User: The target is a DUF6894 domain-containing protein from Bradyrhizobium genosp. SA-3: MKATRYFFNFTGEGRTLVDEGGVELDNFEQVKAYASKRAAVLRENAYMVEDWTEWRVEILDSSLRVVLTLPLTECVSG

The starting design is an antibody Fv: VH: QVQLVQSGAEVKKPGASVKVSCKASGYTFTNNYIHWVRQAPGQGLEWMGTIYPSSGRTNYAQKFQGRVSMTRDTSTSTVYMELSSLRYEDTAVYYCAREHTRLRLLSPGHPSIHFDYWGQGTLVTVSS VL: QSVLTQPASVSGSPGQSITISCTGTSSDDGDKGYVSWYQQHPGKAPKLMIYEDSRRPSGVSSRFSGSKSGNTASLTISGLQAEDEADYYCFSPVDKGTFVFGGGTKLTVL

This is the structural model for those sequences.
């Protein structure tokens, strides 16, 4: 697929952490890899969450349509 | 039309406990964290802690650990803050405040907590 | 103790611009939270004026603007009016799981 801008919102426990800038990515493998990278950094640094079980990443395209939703428990770092 | 309506003023003796209520309306009660903030006479605002009404999970400021308890009743859309072992220094107006659900994420683990609606405040006076 | 430092008072004349600062103790890694600003008139609950450093809620006058540089956030009020006379508080995370208000600034309109 051609490069397009994707937005990665993290949602859980009454909060949505909104990604306003997004990132340009070339293919689905890059989209999943970036989601996993961001999820790992979030889990490592977010001091307001002790249990990520109900958290998900919602991935939106440039039209702000959700194209993929992944539980954070499935965003294991490769 | 979002409203947070708090219980009335209270007068307590040192060593007693006080329980302040905050009834929410105009939105889905379980969607938003509710925070408690107090203000001693002539002083600034002091954050006390927060509760997530869906789960009942709480996070308290270290200063109040062991003396504060925050609870909720989802059937009445009401949160409660109880402060025990009251001292004269606990004389203050106590506010509940609603945390907005959408937070900006510019840095991992660095969300933008802010309060979009506040209760009217409850004066608690600790006096012998 | 972690603090957000604000001047105790500022003053200005009607029509002028004023700026209220809010300075945190920064860590070496620059792990700083977003700042929100609250206005409080005597006897009233606080009101959100600025969130996420520089954003205005719906219904807040464009005379209010916010910015942040380094560990210092600023609230600027242009076209100062008598009704702006109030106390102003900044709010931000200061450590993991810990949030504080600044000490507050009394704005007097002369």
């Amino acid at each position: 697929m051609k490069a397009t801008r994707y937005f990665f919102n993290f949602t859980g426990e009454g909060r949505t952490l909104v990604d306003e800038g997004g990132v340009e990515l070339d293919n689905f493998e890059q989209v999943k890899a970036y989601a996993s990278k961001r999820a790992a950094v979030l889990r490592e640094n977010a001091y307001m969450v002790e249990d990520w079980t109900e958290w998900r990443v919602e991935i939106l395209d440039s039209s702000l349509r959700v194209v993929l939703t992944l539980p954070l428990t499935e965003c294991v770092s490769g | 039309q979002v409203q947070l309506v708090q219980s009335g003023a209270e007068v307590k003796k040192p060593g007693a406990s006080v329980k302040v209520s905050c009834k929410a309306s105009g939105y889905t009660f379980t969607n938003n964290y509710i925070h408690w903030v107090r203000q001693a006479p002539g002083q600034g605002l002091e954050w006390m802690g927060t509760i997530y009404p869906s789960s009942g999970r709480t996070n308290y400021a270290q200063k109040f650990q062991g003396r504060v308890s925050m609870t909720r009743d989802t059937s009445t859309s009401t949160v409660y803050m109880e402060l025990s072992s009251l001292r004269y220094e606990d004389t203050a107006v106590y506010y509940c405040a609603r945390e907005h659900t959408r937070l900006r994420l510019l840095s991992p683990g660095h969300p933008s907590i802010h309060f979009d609606y506040w209760g009217q405040g409850t004066l608690v006076t600790v006096s012998s | 103790q972690s603090v957000l430092t604000q001047p105790a008072s500022v003053s200005g004349s009607p029509g002028q611009s004023i700026t209220i600062s809010c300075t945190g103790t920064s860590s070496d890694d620059g792990d700083k939270g977003y700042v929100s600003w609250y206005q409080q008139h005597p006897g009233k609950a606080p009101k959100l004026m600025i969130y996420e450093d520089s954003r205005r809620p719906s219904g807040v006058s464009s005379r209010f603007s916010g910015s942040k540089s380094g560990n210092t956030a600023s609230l600027t009020i242009s076209g100062l009016q008598a009704e702006d006379e109030a106390d102003y508080y900044c709010f931000s995370p200061v450590d993991k799981g810990t949030f504080v208000f600044g000490g507050g600034t009394k704005l007097t309109v002369l």

How does it sit on the target?

Model: The structures and binding changes described here are all predictions, not measurements. Numbering runs sequentially along each chain rather than following an antibody scheme.

CDR-H3 lies along a target strand, with VH T101, L103 and L105 making backbone hydrogen bonds to target T16 and V18, and both leucines resting on target L17. Target R15 forms a salt bridge with VH E99 and a hydrogen bond with VH Y33, while VH Y52 and R57 hold the neighbouring loop. Elsewhere, VH P111 and I113 touch target M48, VL K96 meets target Y47, and VL R55 pairs with target E20.

User: Does the first change, VH P53A, reduce affinity for the target?

Model: No, predicted affinity seems steady. Neither residue makes a lasting target contact at this CDR-H2 position. Further off, VL P93 gains contact with target Y47 and VH P111 loses target M48. The starting design remains the parent sequence, which is replaced only when a change improves on it.

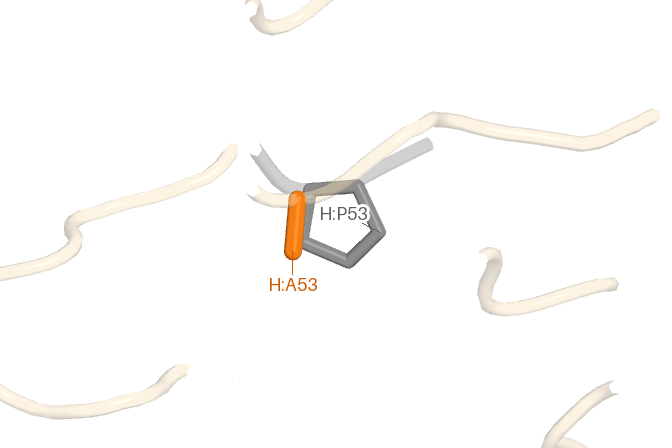
VH P53A is shown with the old side chain gray and the new one orange; target residues, blue in other close-ups, are too distant to appear. Throughout, dashed lines are the polar contacts of just the one model drawn; the discussion ignores those that don't recur across predictions.

User: Does the VH L103I variant lose or gain affinity relative to the parent sequence?

Model: Neither gain nor loss is predicted. Isoleucine keeps the packing against target R15 and L17 and the backbone bonds to T16 and V18, as seems reasonable for a hydrophobic residue of the same size.

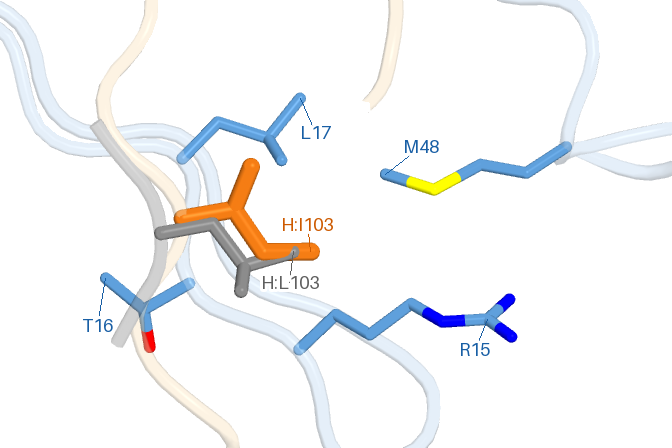
VH L103I is shown with target R15, T16, L17 and M48.

User: Would VH R102D likely compromise the hold on the target?

Model: Yes, the hold is predicted to weaken. This CDR-H3 arginine lies against target V18, and with aspartate the binder has no reliable placement. A short, charged side chain may be a poor substitute for arginine's long stem beside a hydrophobic residue.

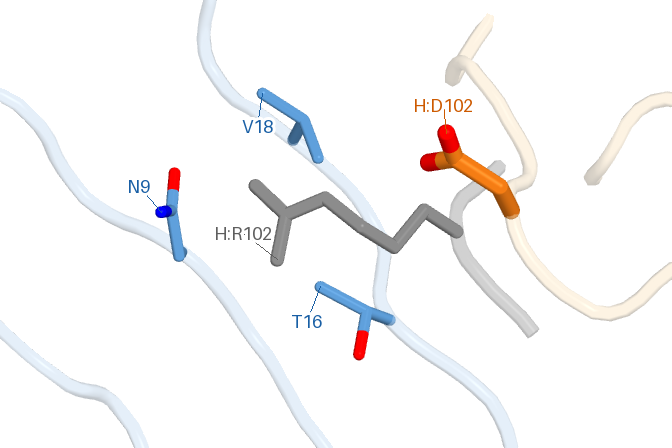
VH R102D is shown with target N9, T16 and V18.

User: Is complex formation favoured or disfavoured by VH Y33Q?

Model: Disfavoured, in the prediction. The CDR-H1 tyrosine both leans on target R15 and hydrogen-bonds to it. The variant's binding geometry is uncertain, but glutamine can also form hydrogen bonds, so the ring's shape or reach may be what is missed.

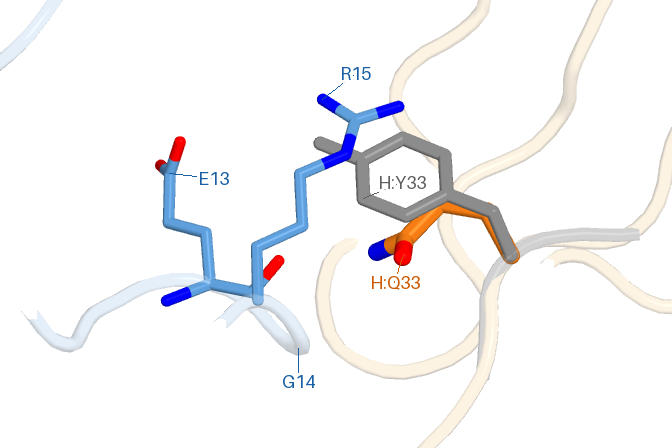
VH Y33Q is laid onto the parent's pose beside target E13, G14 and R15.

User: Does VH N31H reduce affinity?

Model: No, computed affinity stays about level. Asparagine and histidine both only graze target G14, so this CDR-H1 position appears peripheral.

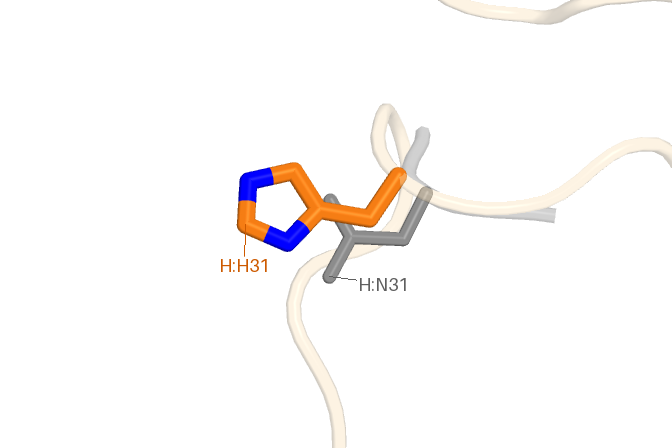
VH N31H is shown with no target residue near enough to draw.

User: Does VL K96R lose or gain affinity?

Model: Neither, by prediction. In CDR-L3, arginine keeps lysine's contact with target Y47 and adds a hydrogen bond to its backbone. A new bond need not bring a net benefit, since the groups involved give up bonds to water.

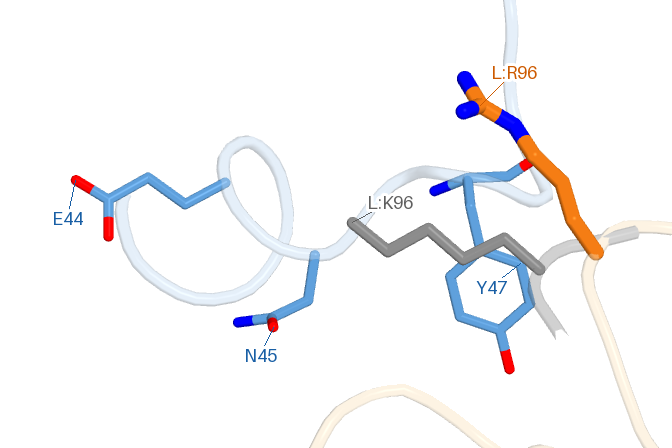
VL K96R is shown with target E44, N45 and Y47.

User: Would VH Y52K compromise the binder's hold?

Model: Yes, a weaker hold is expected. This CDR-H2 tyrosine covers target E13 and G14 and hydrogen-bonds to the G14 backbone, whereas the lysine variant cannot be placed with confidence. A flat ring may suit this loop better than a flexible positive side chain, even with a glutamate nearby.

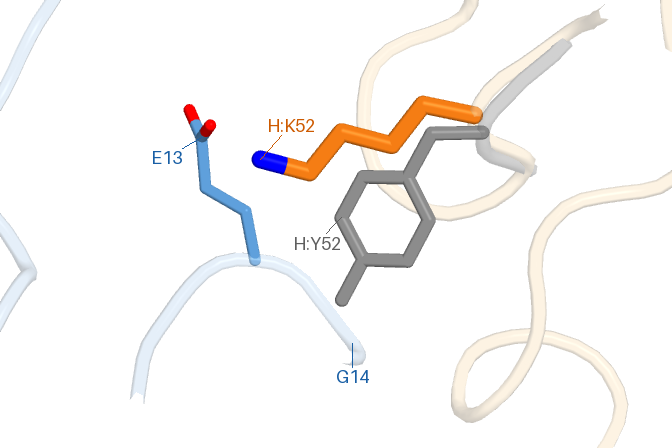
VH Y52K is laid onto the parent's pose beside target E13 and G14.

User: Does VH L105F favour or disfavour the complex?

Model: Neither; modelled formation is essentially unaffected. Phenylalanine still touches target L17 and also reaches L42 in the helix, but the backbone bond to target V18 drops out. The gain and loss may offset each other.

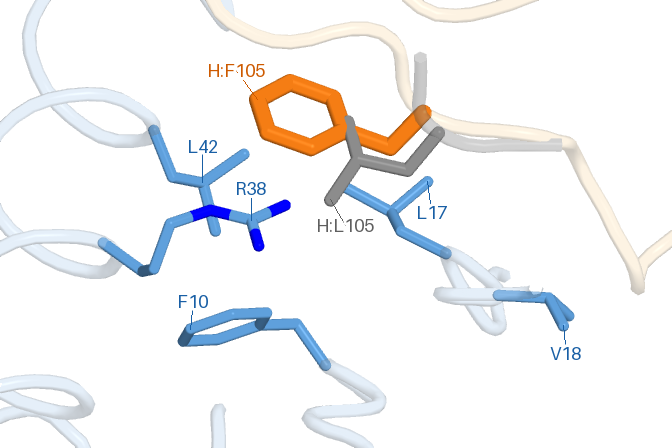
VH L105F is shown with target F10, L17, V18, R38 and L42.

User: Does VH Y33P reduce affinity?

Model: Yes, predicted affinity decreases, and no dependable pose emerges. Proline has neither the aromatic ring nor the hydroxyl that tyrosine offers target R15, and it may also distort the binder's backbone.

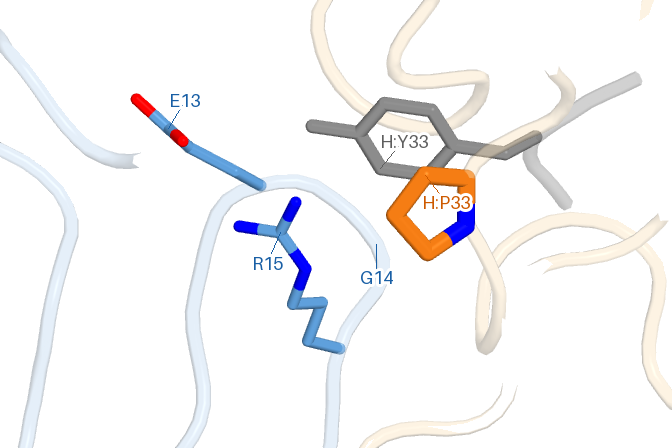
VH Y33P is shown with target E13, G14 and R15.

User: Does VH E99D lose or gain affinity against the parent sequence?

Model: It is predicted to lose affinity. Glutamate at the base of CDR-H3 forms the salt bridge with target R15, while the variant's contacts are uncertain. Aspartate keeps the charge but is one carbon shorter, suggesting that reach matters here.

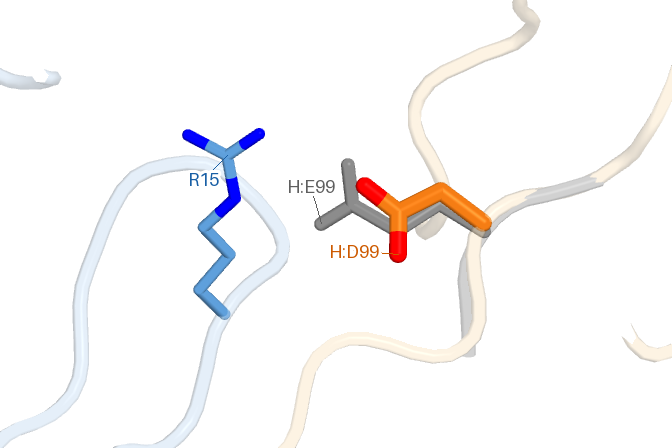
VH E99D is laid onto the parent's pose beside target R15.

User: Would VL F99W likely loosen the hold?

Model: Unlikely; the modelled hold stays about the same. The CDR-L3 phenylalanine has no consistent target contact. The larger tryptophan reaches target M48, but that brings no evident advantage.

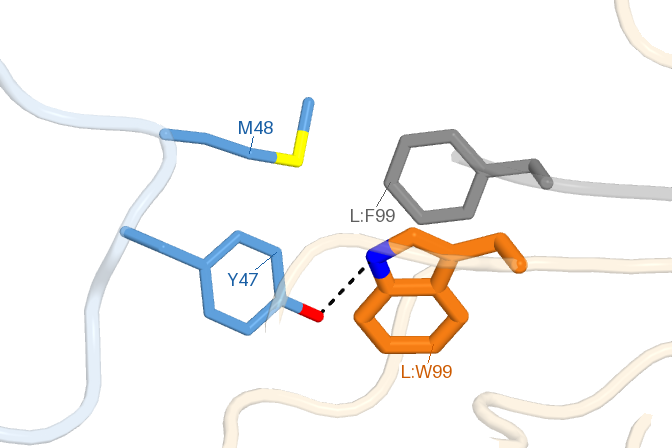
VL F99W is shown with target Y47 and M48.

User: Is complex formation favoured or disfavoured by VH G109F?

Model: Neither, as computed. This CDR-H3 glycine skims target N45, A46 and Y47, and phenylalanine settles against N45. There seems to be room for a ring, though a polar partner may offer it little. The parent sequence is still the starting design.

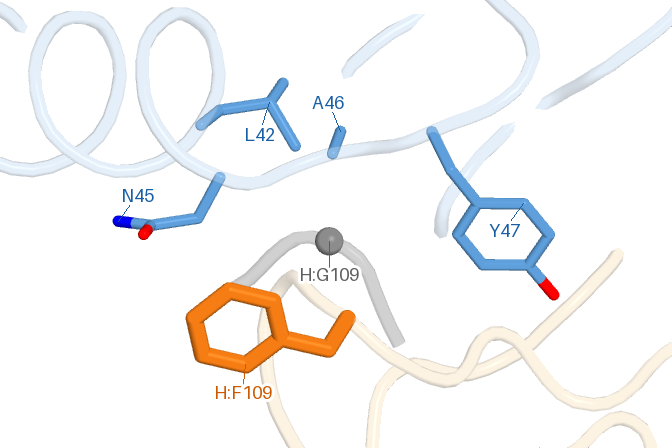
VH G109F is shown with target L42, N45, A46 and Y47.

User: Does VH L105Y reduce affinity?

Model: No, predicted affinity increases, and this variant becomes the parent sequence. Tyrosine keeps leucine's contact with target L17 and its backbone bond to V18. It adds packing against target F10, V18 and D19, plus hydrogen bonds to target R38 and the F8 backbone. VH P108 also comes to rest on target R38 and L42, and VL F99 on target Y47.

Since phenylalanine gives no improvement, the hydroxyl probably makes the difference, anchoring the ring between the target's strands and helix.

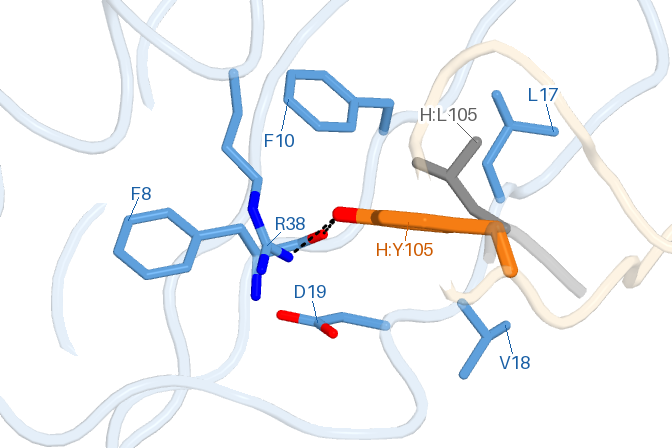
VH L105Y is shown with target F8, F10, L17, V18, D19 and R38.

User: Does VH Y105V lose or gain affinity relative to this new parent sequence?

Model: It loses predicted affinity. Of tyrosine's contacts, valine keeps only target L17, and VH P108 leaves the target helix, although VH R104 now touches target E20. Valine appears too short to fill the site, and its side chain cannot hydrogen-bond.

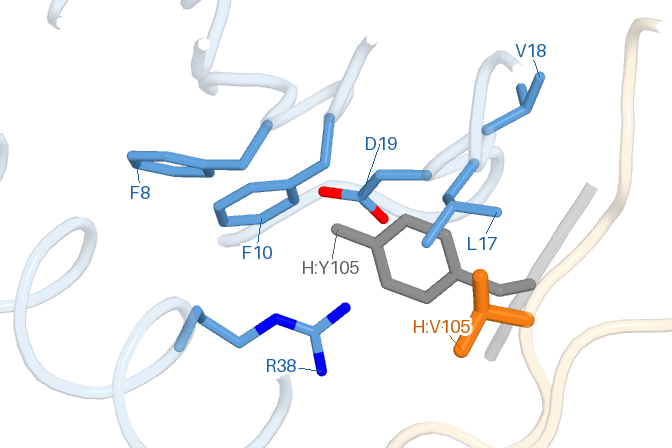
VH Y105V is shown with target F8, F10, L17, V18, D19 and R38.

User: Would VH Y105H compromise the hold?

Model: Yes, the predicted hold is far weaker. Tyrosine's network of contacts gives way to a complex with no trustworthy arrangement. Histidine is aromatic and can hydrogen-bond, but its smaller, more polar ring may neither reach the target's F8 backbone nor suit F10 and L17.

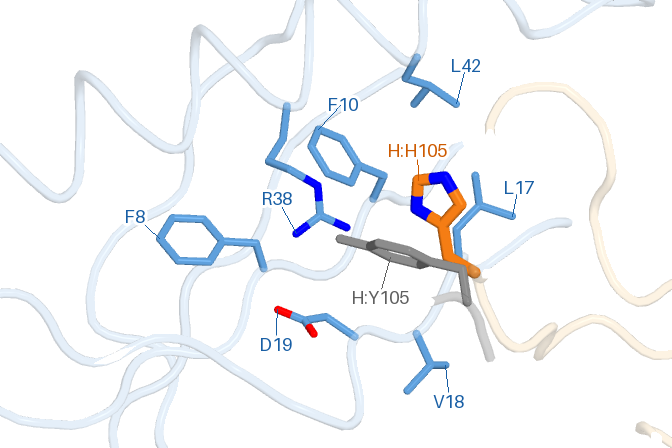
VH Y105H is shown with target F8, F10, L17, R38 and their neighbours.

User: Does VH Y105M favour or disfavour the complex?

Model: It disfavours the modelled complex. Methionine retains only the contact with target L17. VH R104 gains target E20, but VH P108 loses target R38 and VL F99 loses target Y47. Hydrophobic length apparently cannot replace a hydroxyl-tipped ring, so tyrosine stays.

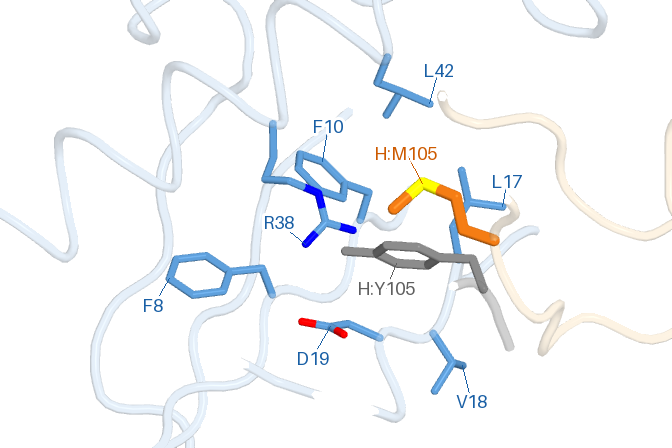
VH Y105M is shown with target F8, F10, L17, R38 and their neighbours.

User: Does VH S107D reduce affinity?

Model: No, computed affinity rises, and the change joins VH L105Y in the parent sequence. This CDR-H3 serine only brushes target V41, and aspartate only brushes V41 and R38. Elsewhere, the VH L106 backbone gains a hydrogen bond to target R38 and VL P93 meets target Y47, while VH Y33 loses its hydrogen bond to target R15.

A negative charge near target R38 may help settle the loop, but no salt bridge appears, and the aspartate's own contacts do not explain the gain.

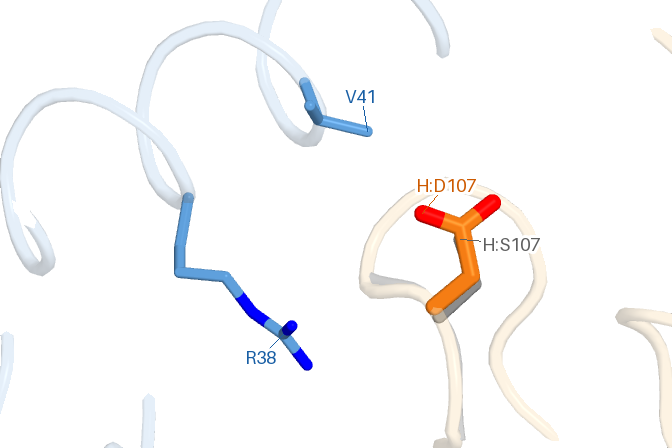
VH S107D is shown with target R38 and V41.

User: In this round, does VH Y33D lose or gain affinity?

Model: It is predicted to lose a great deal, so the parent sequence stands. In that parent, the tyrosine lies against target R15 and hydrogen-bonds to target E13. With aspartate, no clear binding mode emerges. Its charge might attract R15, but it gives up the ring and may repel E13.

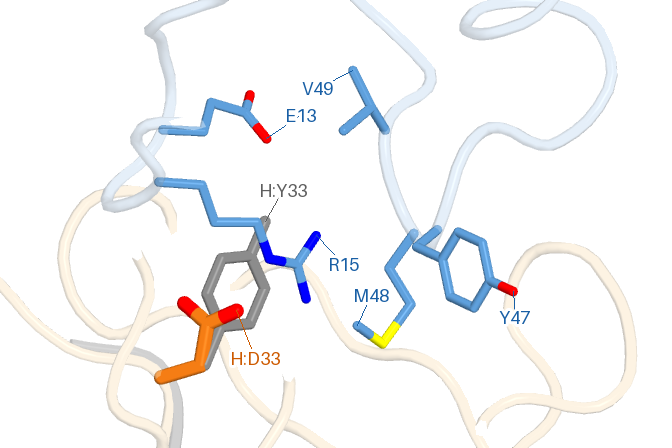
VH Y33D is laid onto the parent's pose with target E13, R15, Y47, M48 and V49.

User: Which design comes out best overall?

Model: The one carrying VH L105Y and VH S107D: VH: QVQLVQSGAEVKKPGASVKVSCKASGYTFTNNYIHWVRQAPGQGLEWMGTIYPSSGRTNYAQKFQGRVSMTRDTSTSTVYMELSSLRYEDTAVYYCAREHTRLRYLDPGHPSIHFDYWGQGTLVTVSS VL: QSVLTQPASVSGSPGQSITISCTGTSSDDGDKGYVSWYQQHPGKAPKLMIYEDSRRPSGVSSRFSGSKSGNTASLTISGLQAEDEADYYCFSPVDKGTFVFGGGTKLTVL

Its predicted binding is far better than the starting design's, with moderate confidence in the modelled interface. VH Y105 keeps its hydrogen bond to the target's F8 backbone and pairs its own backbone with target V18 and E20. Target R38 now bonds to the VH L106 backbone rather than to the tyrosine.

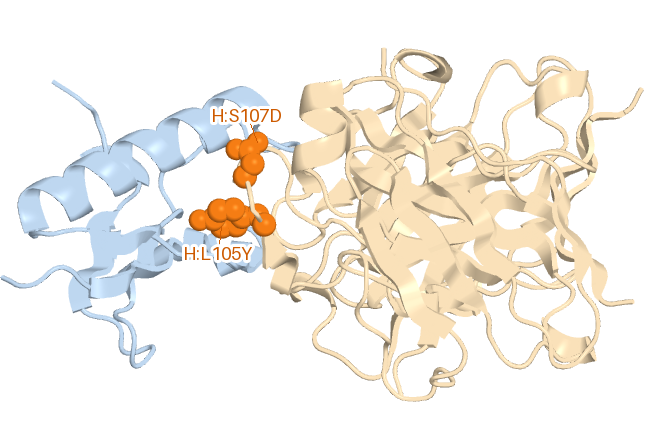
The whole final complex is shown with the target pale blue, the binder pale orange, and the VH L105Y and S107D side chains as orange spheres.

User: What does this target want from a binder?

Model: The predictions favour a CDR-H3 that pairs its backbone with the target strand around T16 and V18, with leucine or isoleucine at VH 103. They favour tyrosine at VH 105, whose ring covers target F10 and L17 while its hydroxyl appears to reach the F8 backbone, and aspartate at VH 107, near target R38. Around target E13 to R15, they favour keeping tyrosines at VH 33 and 52 and the full reach of glutamate at VH 99.

The changes to avoid are valine, methionine and especially histidine at VH 105; glutamine, proline or aspartate at VH 33; lysine at VH 52; and aspartate at VH 99 or 102. Larger side chains near target N45 to M48 are tolerated, but those tried add contacts without improving predicted binding.